The surface covered by this nanobody was a largely helical face of a carboxymuconolactone decarboxylase family protein from a candidate division WS1 bacterium. It combined leucines and alanines with basic side chains, an acidic patch and the end of the chain. All effects described here were judged at the interfaces of computed structures, and none was measured.

Target sequence: MSDCERNDVRKELSALAKMTKQLAEEVPAMQAAFTNFMGECLCDGVLSLKIRELVCIGAAVAKSCKPCIVAHVSKALAAGANRAEIIEAGYMGVLMGGGPGFIYMQYLLEALDELDK

Starting nanobody: QVQLVESGGGLVQAGDSLRLSCAASGRTFSAIILGWFRQAPGKERERVASIIMRRGRIDYADSVKGRFTISRDNAKRTLYLQMNTLKPEDTAVYYCAALLEDYGLYWGQGTQVTVSS

Modelled complex:
């Protein structure tokens, strides 16, 4: 794949980071509350962080949310998930999301290609 | 751009210790997760140890608990893995990884650790 195609994944992540910073400046109380909630969800608990991120991938695919898919693939890899686990988690989103979920699997594969070692 | 460079690998005997280092270069970065991963020939890559920066939580793979210690030195922008009581099954290429605030995931080139019986 060309550098231009790989740049799309990293551009998506960069745009999310930029938006998050801006919201923290404009609506600090609500953004801080959301960040704290996310931090409590995305740590080890009864389900490991790896499993929680895989659940989020399935949800992101079912919701047809491209930036969600990219961000959670990145987080799942960092939490120790491998390519096969991530693809299977995505297919649970296909089951629950139907055709739109299936189409959004392309973004999961693109994120893996760019972000996995 | 962020570069991660591992060092400290080598050939050692079972029971020996090694200390791996991962130096970050480039622009100052804020990390969400810092971690060490390893991949033995013909095996899936596995997470060895990680730090979730928000809460300072440290997680270890069961196979290394009590033997390996992850740590970092913020002033030197360096992540460490102290590996004690090495076993032949610890033989692998060891990678450091950083999940940054933009949800970008960055990998080092890897350093070989070989433990002979």

Residues are numbered sequentially along each chain, not by an antibody scheme. Each variant was built on and compared with the incumbent, the best design up to that point.

## Variant 1: I33Q

I33Q in CDR1 sharply decreased predicted affinity. The isoleucine had rested against target A78, a nonpolar pairing. With glutamine, the complex could not be modelled reliably, leaving the cause uncertain.

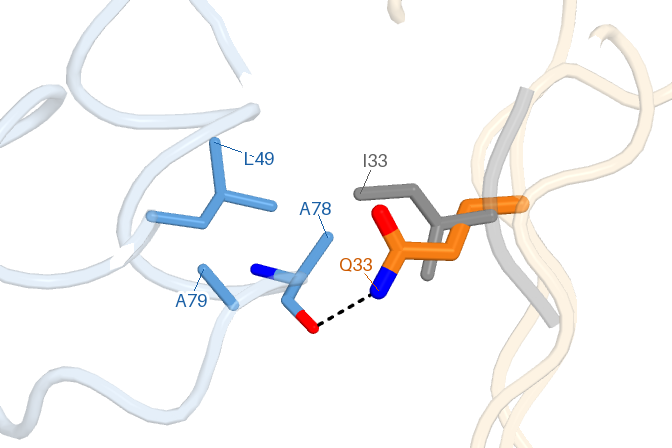
I33Q near target L49, A78 and A79, with the old side chain gray, the new one orange and target residues blue. Throughout, dashed lines are the polar contacts of just the one model drawn; some don't hold up in repeat predictions, and the text doesn't count them.

## Variant 2: R55A and D59A

With R55A and D59A in CDR2, predicted affinity decreased. Binder R55 lost its salt bridge to target E40, while D59A removed a like charge beside target D44. The lost attraction may have outweighed the relief from repulsion.

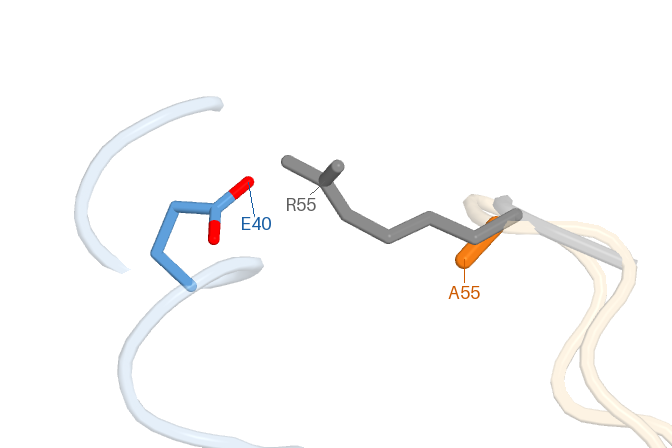
R55A beside target E40.

## Variant 3: R55K and D102I

Pairing R55K with D102I in CDR3 produced a large decrease in predicted affinity. Lysine kept the charge that had engaged target E40, while isoleucine replaced an acid that grazed target L13 and A17. No dependable binding mode emerged, and neither substitution could be singled out.

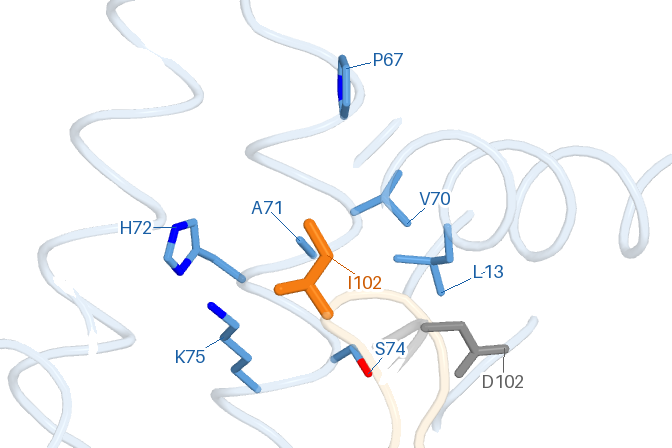
D102I laid onto the earlier design's pose, near target L13, A71, S74 and K75.

## Variant 4: G104N

G104N in CDR3 decreased predicted affinity steeply. The glycine had lightly touched target R10, L13 and S74, and the variant's placement was uncertain. A side chain here may have crowded the helices or restricted the loop's backbone.

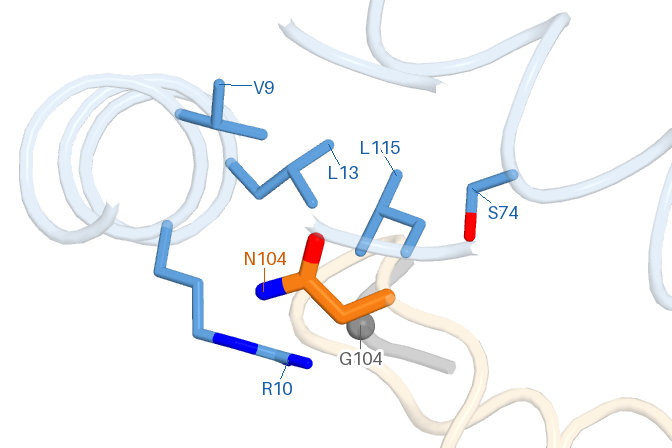
G104N laid onto the earlier design's pose, near target R10, L13 and S74.

## Variant 5: I33V and L105E

For I33V with L105E, predicted affinity fell greatly. Both original side chains had met target A78, and L105, in CDR3, also lay against target L77 while its backbone hydrogen-bonded to target R10. The variant had no convincing pose. A carboxylate plausibly suited this nonpolar patch poorly, although the shorter valine may have contributed.

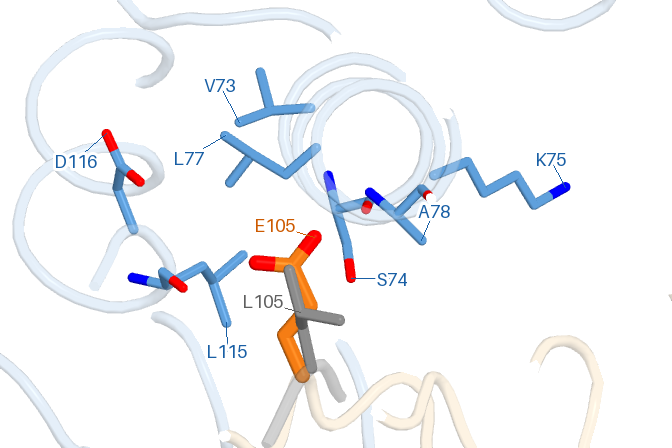
L105E laid onto the earlier design's pose, near target L77, A78 and L115.

## Variant 6: D102W and Y103F

The CDR3 substitutions D102W and Y103F brought a marked decrease in predicted affinity. Binder Y103 had nestled against target L16, A71 and K75, with a backbone hydrogen bond to target S74. The pair removed its hydroxyl and put a bulky ring next door, but the model was too uncertain to show which mattered.

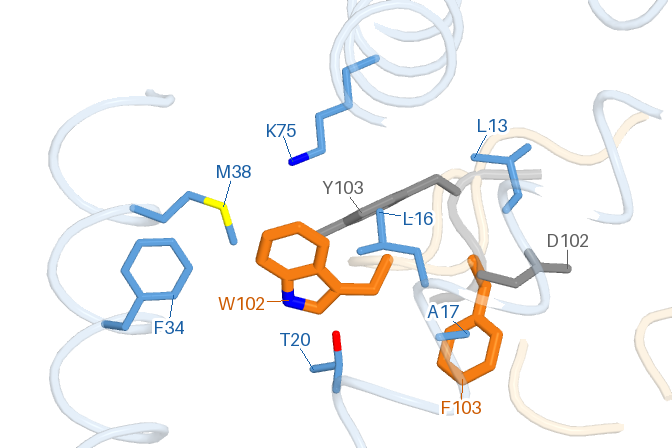
Y103F and D102W near target L13, L16, A17 and K75.

## Variant 7: L105W

L105W caused a large drop in predicted affinity. Leucine had fitted against target L77 and A78, whereas the tryptophan variant could not be placed with confidence. Nonpolar character was apparently not enough, and the indole may have been too large.

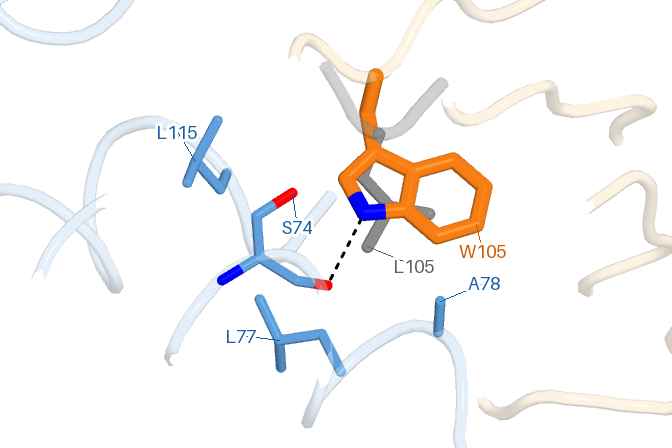
L105W near target S74, L77, A78 and L115.

## Variant 8: I58L

I58L in CDR2 increased predicted affinity, and the variant became the incumbent. Neither side chain touched the target consistently, and binder R54 lost its packing against target N36. The contacts did not explain the gain, which may have arisen indirectly through the shape of CDR2.

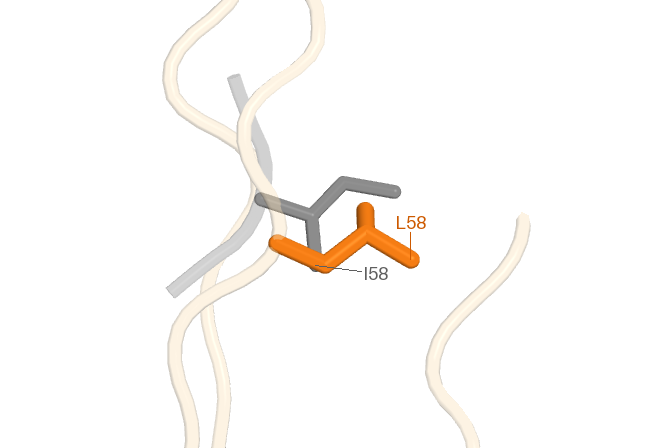
I58L, with no target residue close enough to be drawn.

## Variant 9: Y106G

After Y106G in CDR3, predicted affinity decreased sharply. The tyrosine had only brushed target R10, yet the glycine variant lacked a reliable pose. Removing the side chain may have left the loop too flexible.

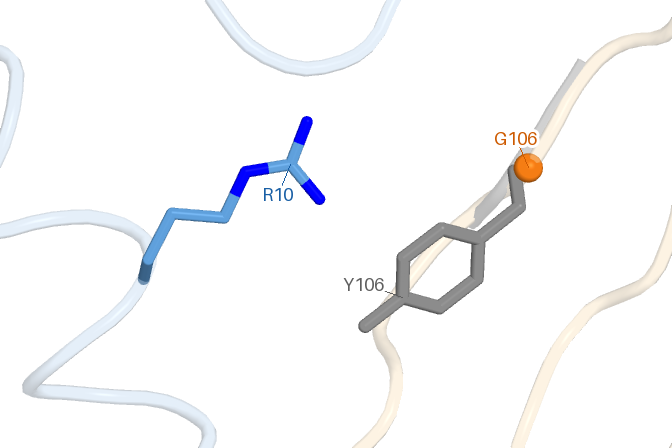
Y106G beside target R10.

## Variant 10: D102V and Y106Q

D102V and Y106Q together decreased predicted affinity by a wide margin. The original residues had made only glancing contacts, D102 with target L13 and A17 and Y106 with target R10, and the new complex was poorly defined. Loss of the aspartate was a possible cause, but it was never tested alone.

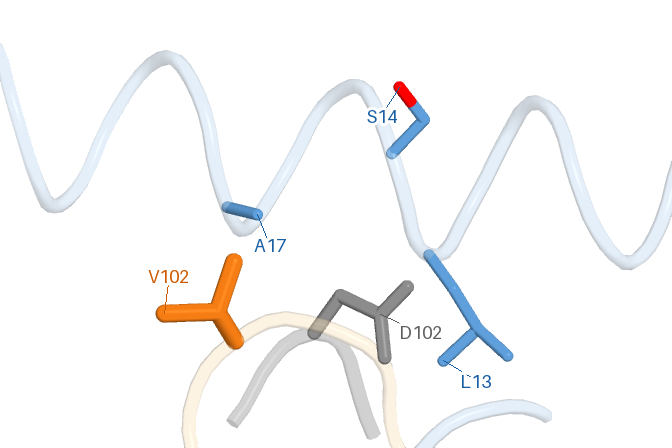
D102V near target L13, S14 and A17.

## Variant 11: R54F and L105F

Combining R54F with L105F decreased predicted affinity. Binder F54 lay against target G39 and E40 but could not reproduce the arginine's hydrogen bond to target N36 or its salt bridge to E40. Binder F105 kept contact with target L77 and A78, while its backbone hydrogen bond moved from target R10 to S74.

Binder R57 also lost its salt bridge to target D44, and binder Y95 and Y103 parted from target K117 and A71, respectively. Weaker charge pairing was a plausible cause, though the two substitutions were not separated.

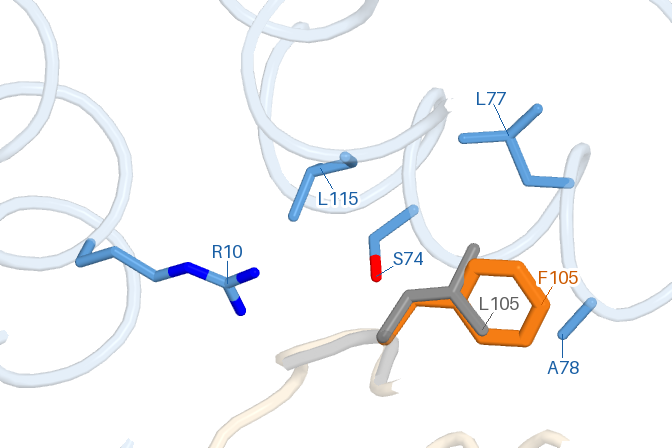
L105F near target R10, S74, L77 and A78.

## Variant 12: M53A and Y106D

With M53A and Y106D, predicted affinity increased, and both joined I58L in the new incumbent. Position 53 in CDR2 had no stable target contact before or after. Binder D106 turned the tyrosine's faint contact with target R10 into a salt bridge. Binder Q1 also settled against R10, while binder F37 drew away from target G80. Charge complementarity offered a natural explanation, but an indirect contribution from M53A could not be excluded.

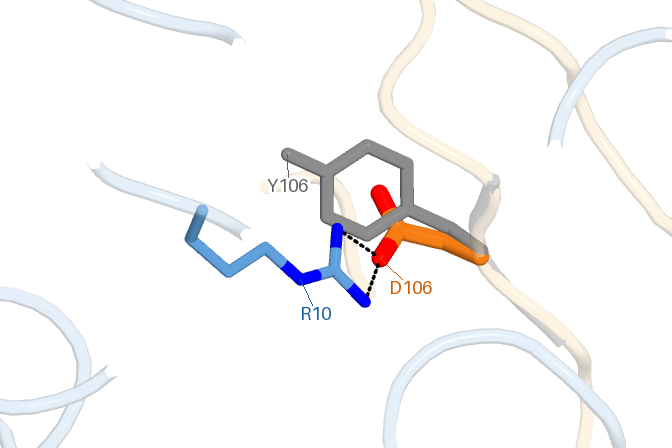
Y106D beside target R10.

## Variant 13: R57K and G104N

R57K with G104N gave a steep decrease in predicted affinity. In CDR2, K57 preserved the arginine's packing and salt bridge with target D44. Binder N104 hydrogen-bonded to target R10 and pressed against R10 and L13.

Framework residues F37, E44 and R47 gained contacts with target G80, N82 and the A79 backbone, respectively. However, binder Q1 left R10, and binder Y103 lost a hydrogen bond to target K75. The asparagine may have shifted the binder into a less favorable position.

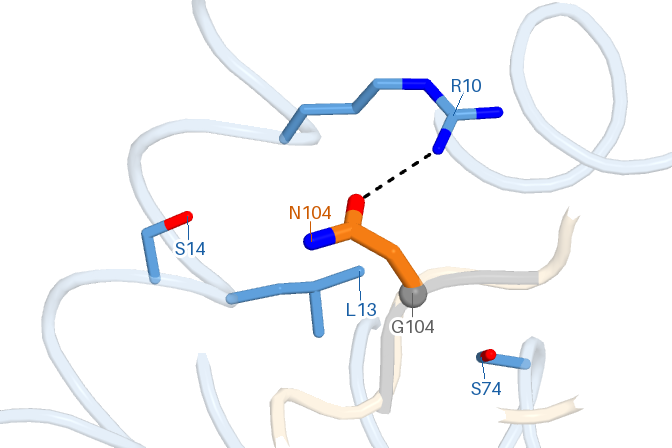
G104N near target R10, L13, S14 and S74.

## Variant 14: I33Q and G104N

When I33Q accompanied G104N, predicted affinity decreased greatly. The substitutions placed amides where isoleucine had met target A78 and glycine had skimmed target R10, L13 and S74. The resulting pose was too uncertain to interpret.

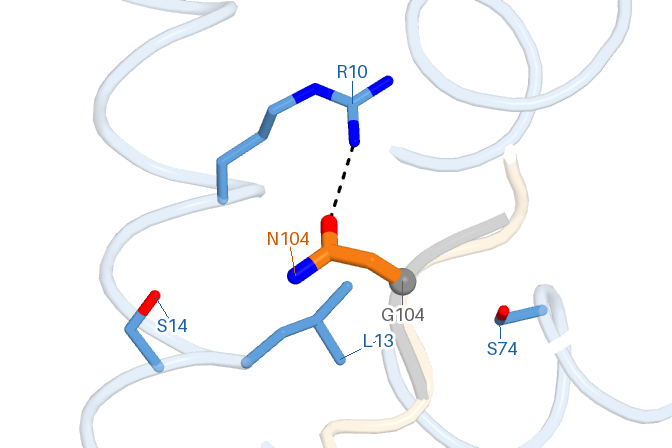
G104N with target R10, L13, S14 and S74.

## Variant 15: Y103H and G104A

Y103H and G104A decreased predicted affinity. Histidine retained packing against target A71 and K75 and the backbone hydrogen bond to S74, but lost the contact with L16 and the hydrogen bond to K75. Alanine kept the glycine's light contacts. The shorter reach of histidine could account for the decrease, although alanine may also have constrained the loop.

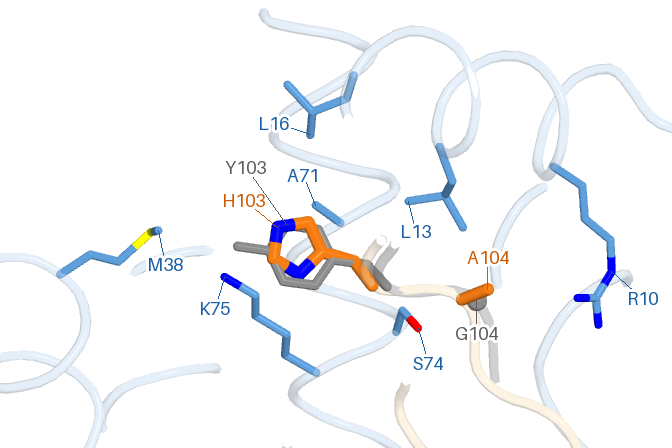
Y103H and G104A near target L13, L16, A71, S74 and K75.

## Variant 16: R55N and G104N

For R55N with G104N, the decrease in predicted affinity was large. Binder position 55 gave up the charge that had paired with target E40, and position 104 again gained a side chain near target R10. Without a trustworthy pose, their effects could not be disentangled.

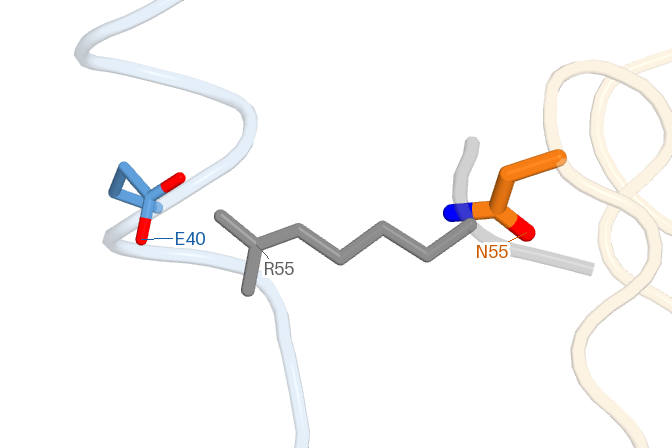
R55N laid onto the earlier design's pose, beside target E40.

## Variant 17: G104N

G104N alone, now on the incumbent carrying D106, decreased predicted affinity severely. The asparagine hydrogen-bonded to target R10, and binder E44 to target N82. Yet R10 lost both its contact with binder Q1 and its hydrogen bond to the binder's L105 backbone. The new side chain appeared to disturb an existing arrangement that was worth more than the bonds gained.

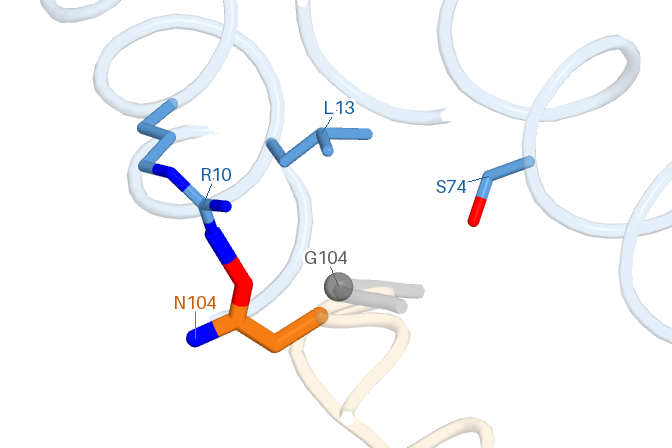
G104N near target R10, L13 and S74.

## Variant 18: I33Q and R57K

I33Q with R57K left predicted affinity essentially unchanged, and the incumbent was retained. Binder Q33 still lay against target A78 and added a hydrogen bond to its backbone. Binder K57 kept the salt bridge to target D44 but not the packing, and binder Y103 lost its hydrogen bond to target K75. Gains and losses may have balanced. The earlier penalty for I33Q thus seemed to depend on the surrounding sequence.

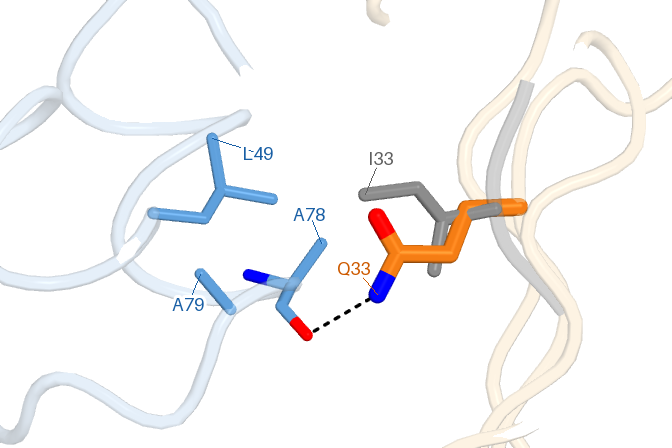
I33Q near target L49, A78 and A79.

## The final design and the target's preferences

The best design overall was variant 12, carrying M53A, I58L and Y106D. Its predicted affinity was far higher than that of the starting nanobody, and its interface was modelled with moderate confidence.

Final sequence: QVQLVESGGGLVQAGDSLRLSCAASGRTFSAIILGWFRQAPGKERERVASIIARRGRLDYADSVKGRFTISRDNAKRTLYLQMNTLKPEDTAVYYCAALLEDYGLDWGQGTQVTVSS

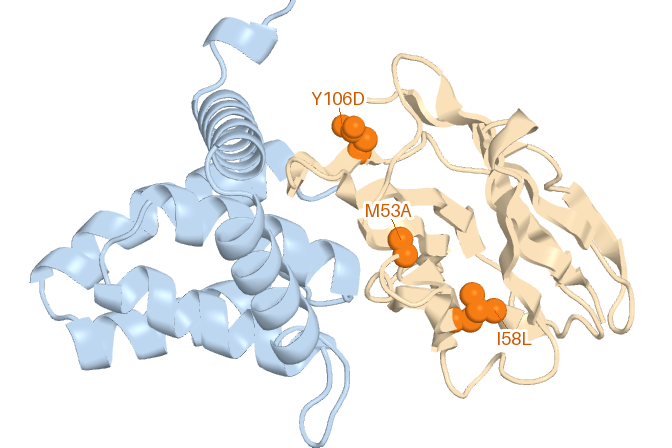
The final complex, with the target pale blue, the binder pale orange and side chains that differ from the start as orange spheres.

The predictions favored a CDR3 fitted closely to the target helices: tyrosine at 103 against L16, A71 and K75, glycine at 104, and leucine at 105 beside L77. Aspartate at 106 complemented target R10, although it was introduced together with alanine at 53. In CDR2, they favored arginines at 54 and 55 facing target E40, a positive charge at 57 facing target D44, and leucine at the noncontacting position 58.

Binder I33, F37 and L99 covered target A78, while binder R45, Y95, W107 and G108 held the target's terminal residues, L115 to K117. Of these binder positions, only 33 was varied, and it tolerated glutamine in one setting.

The predictions argued most clearly against asparagine at 104, tryptophan at 105 and glycine at 106. With less certainty, because the substitutions came in pairs, they also discouraged removing the CDR2 arginines' charges, replacing Y103, placing an acid at 105 or exchanging D102 for a hydrophobic residue.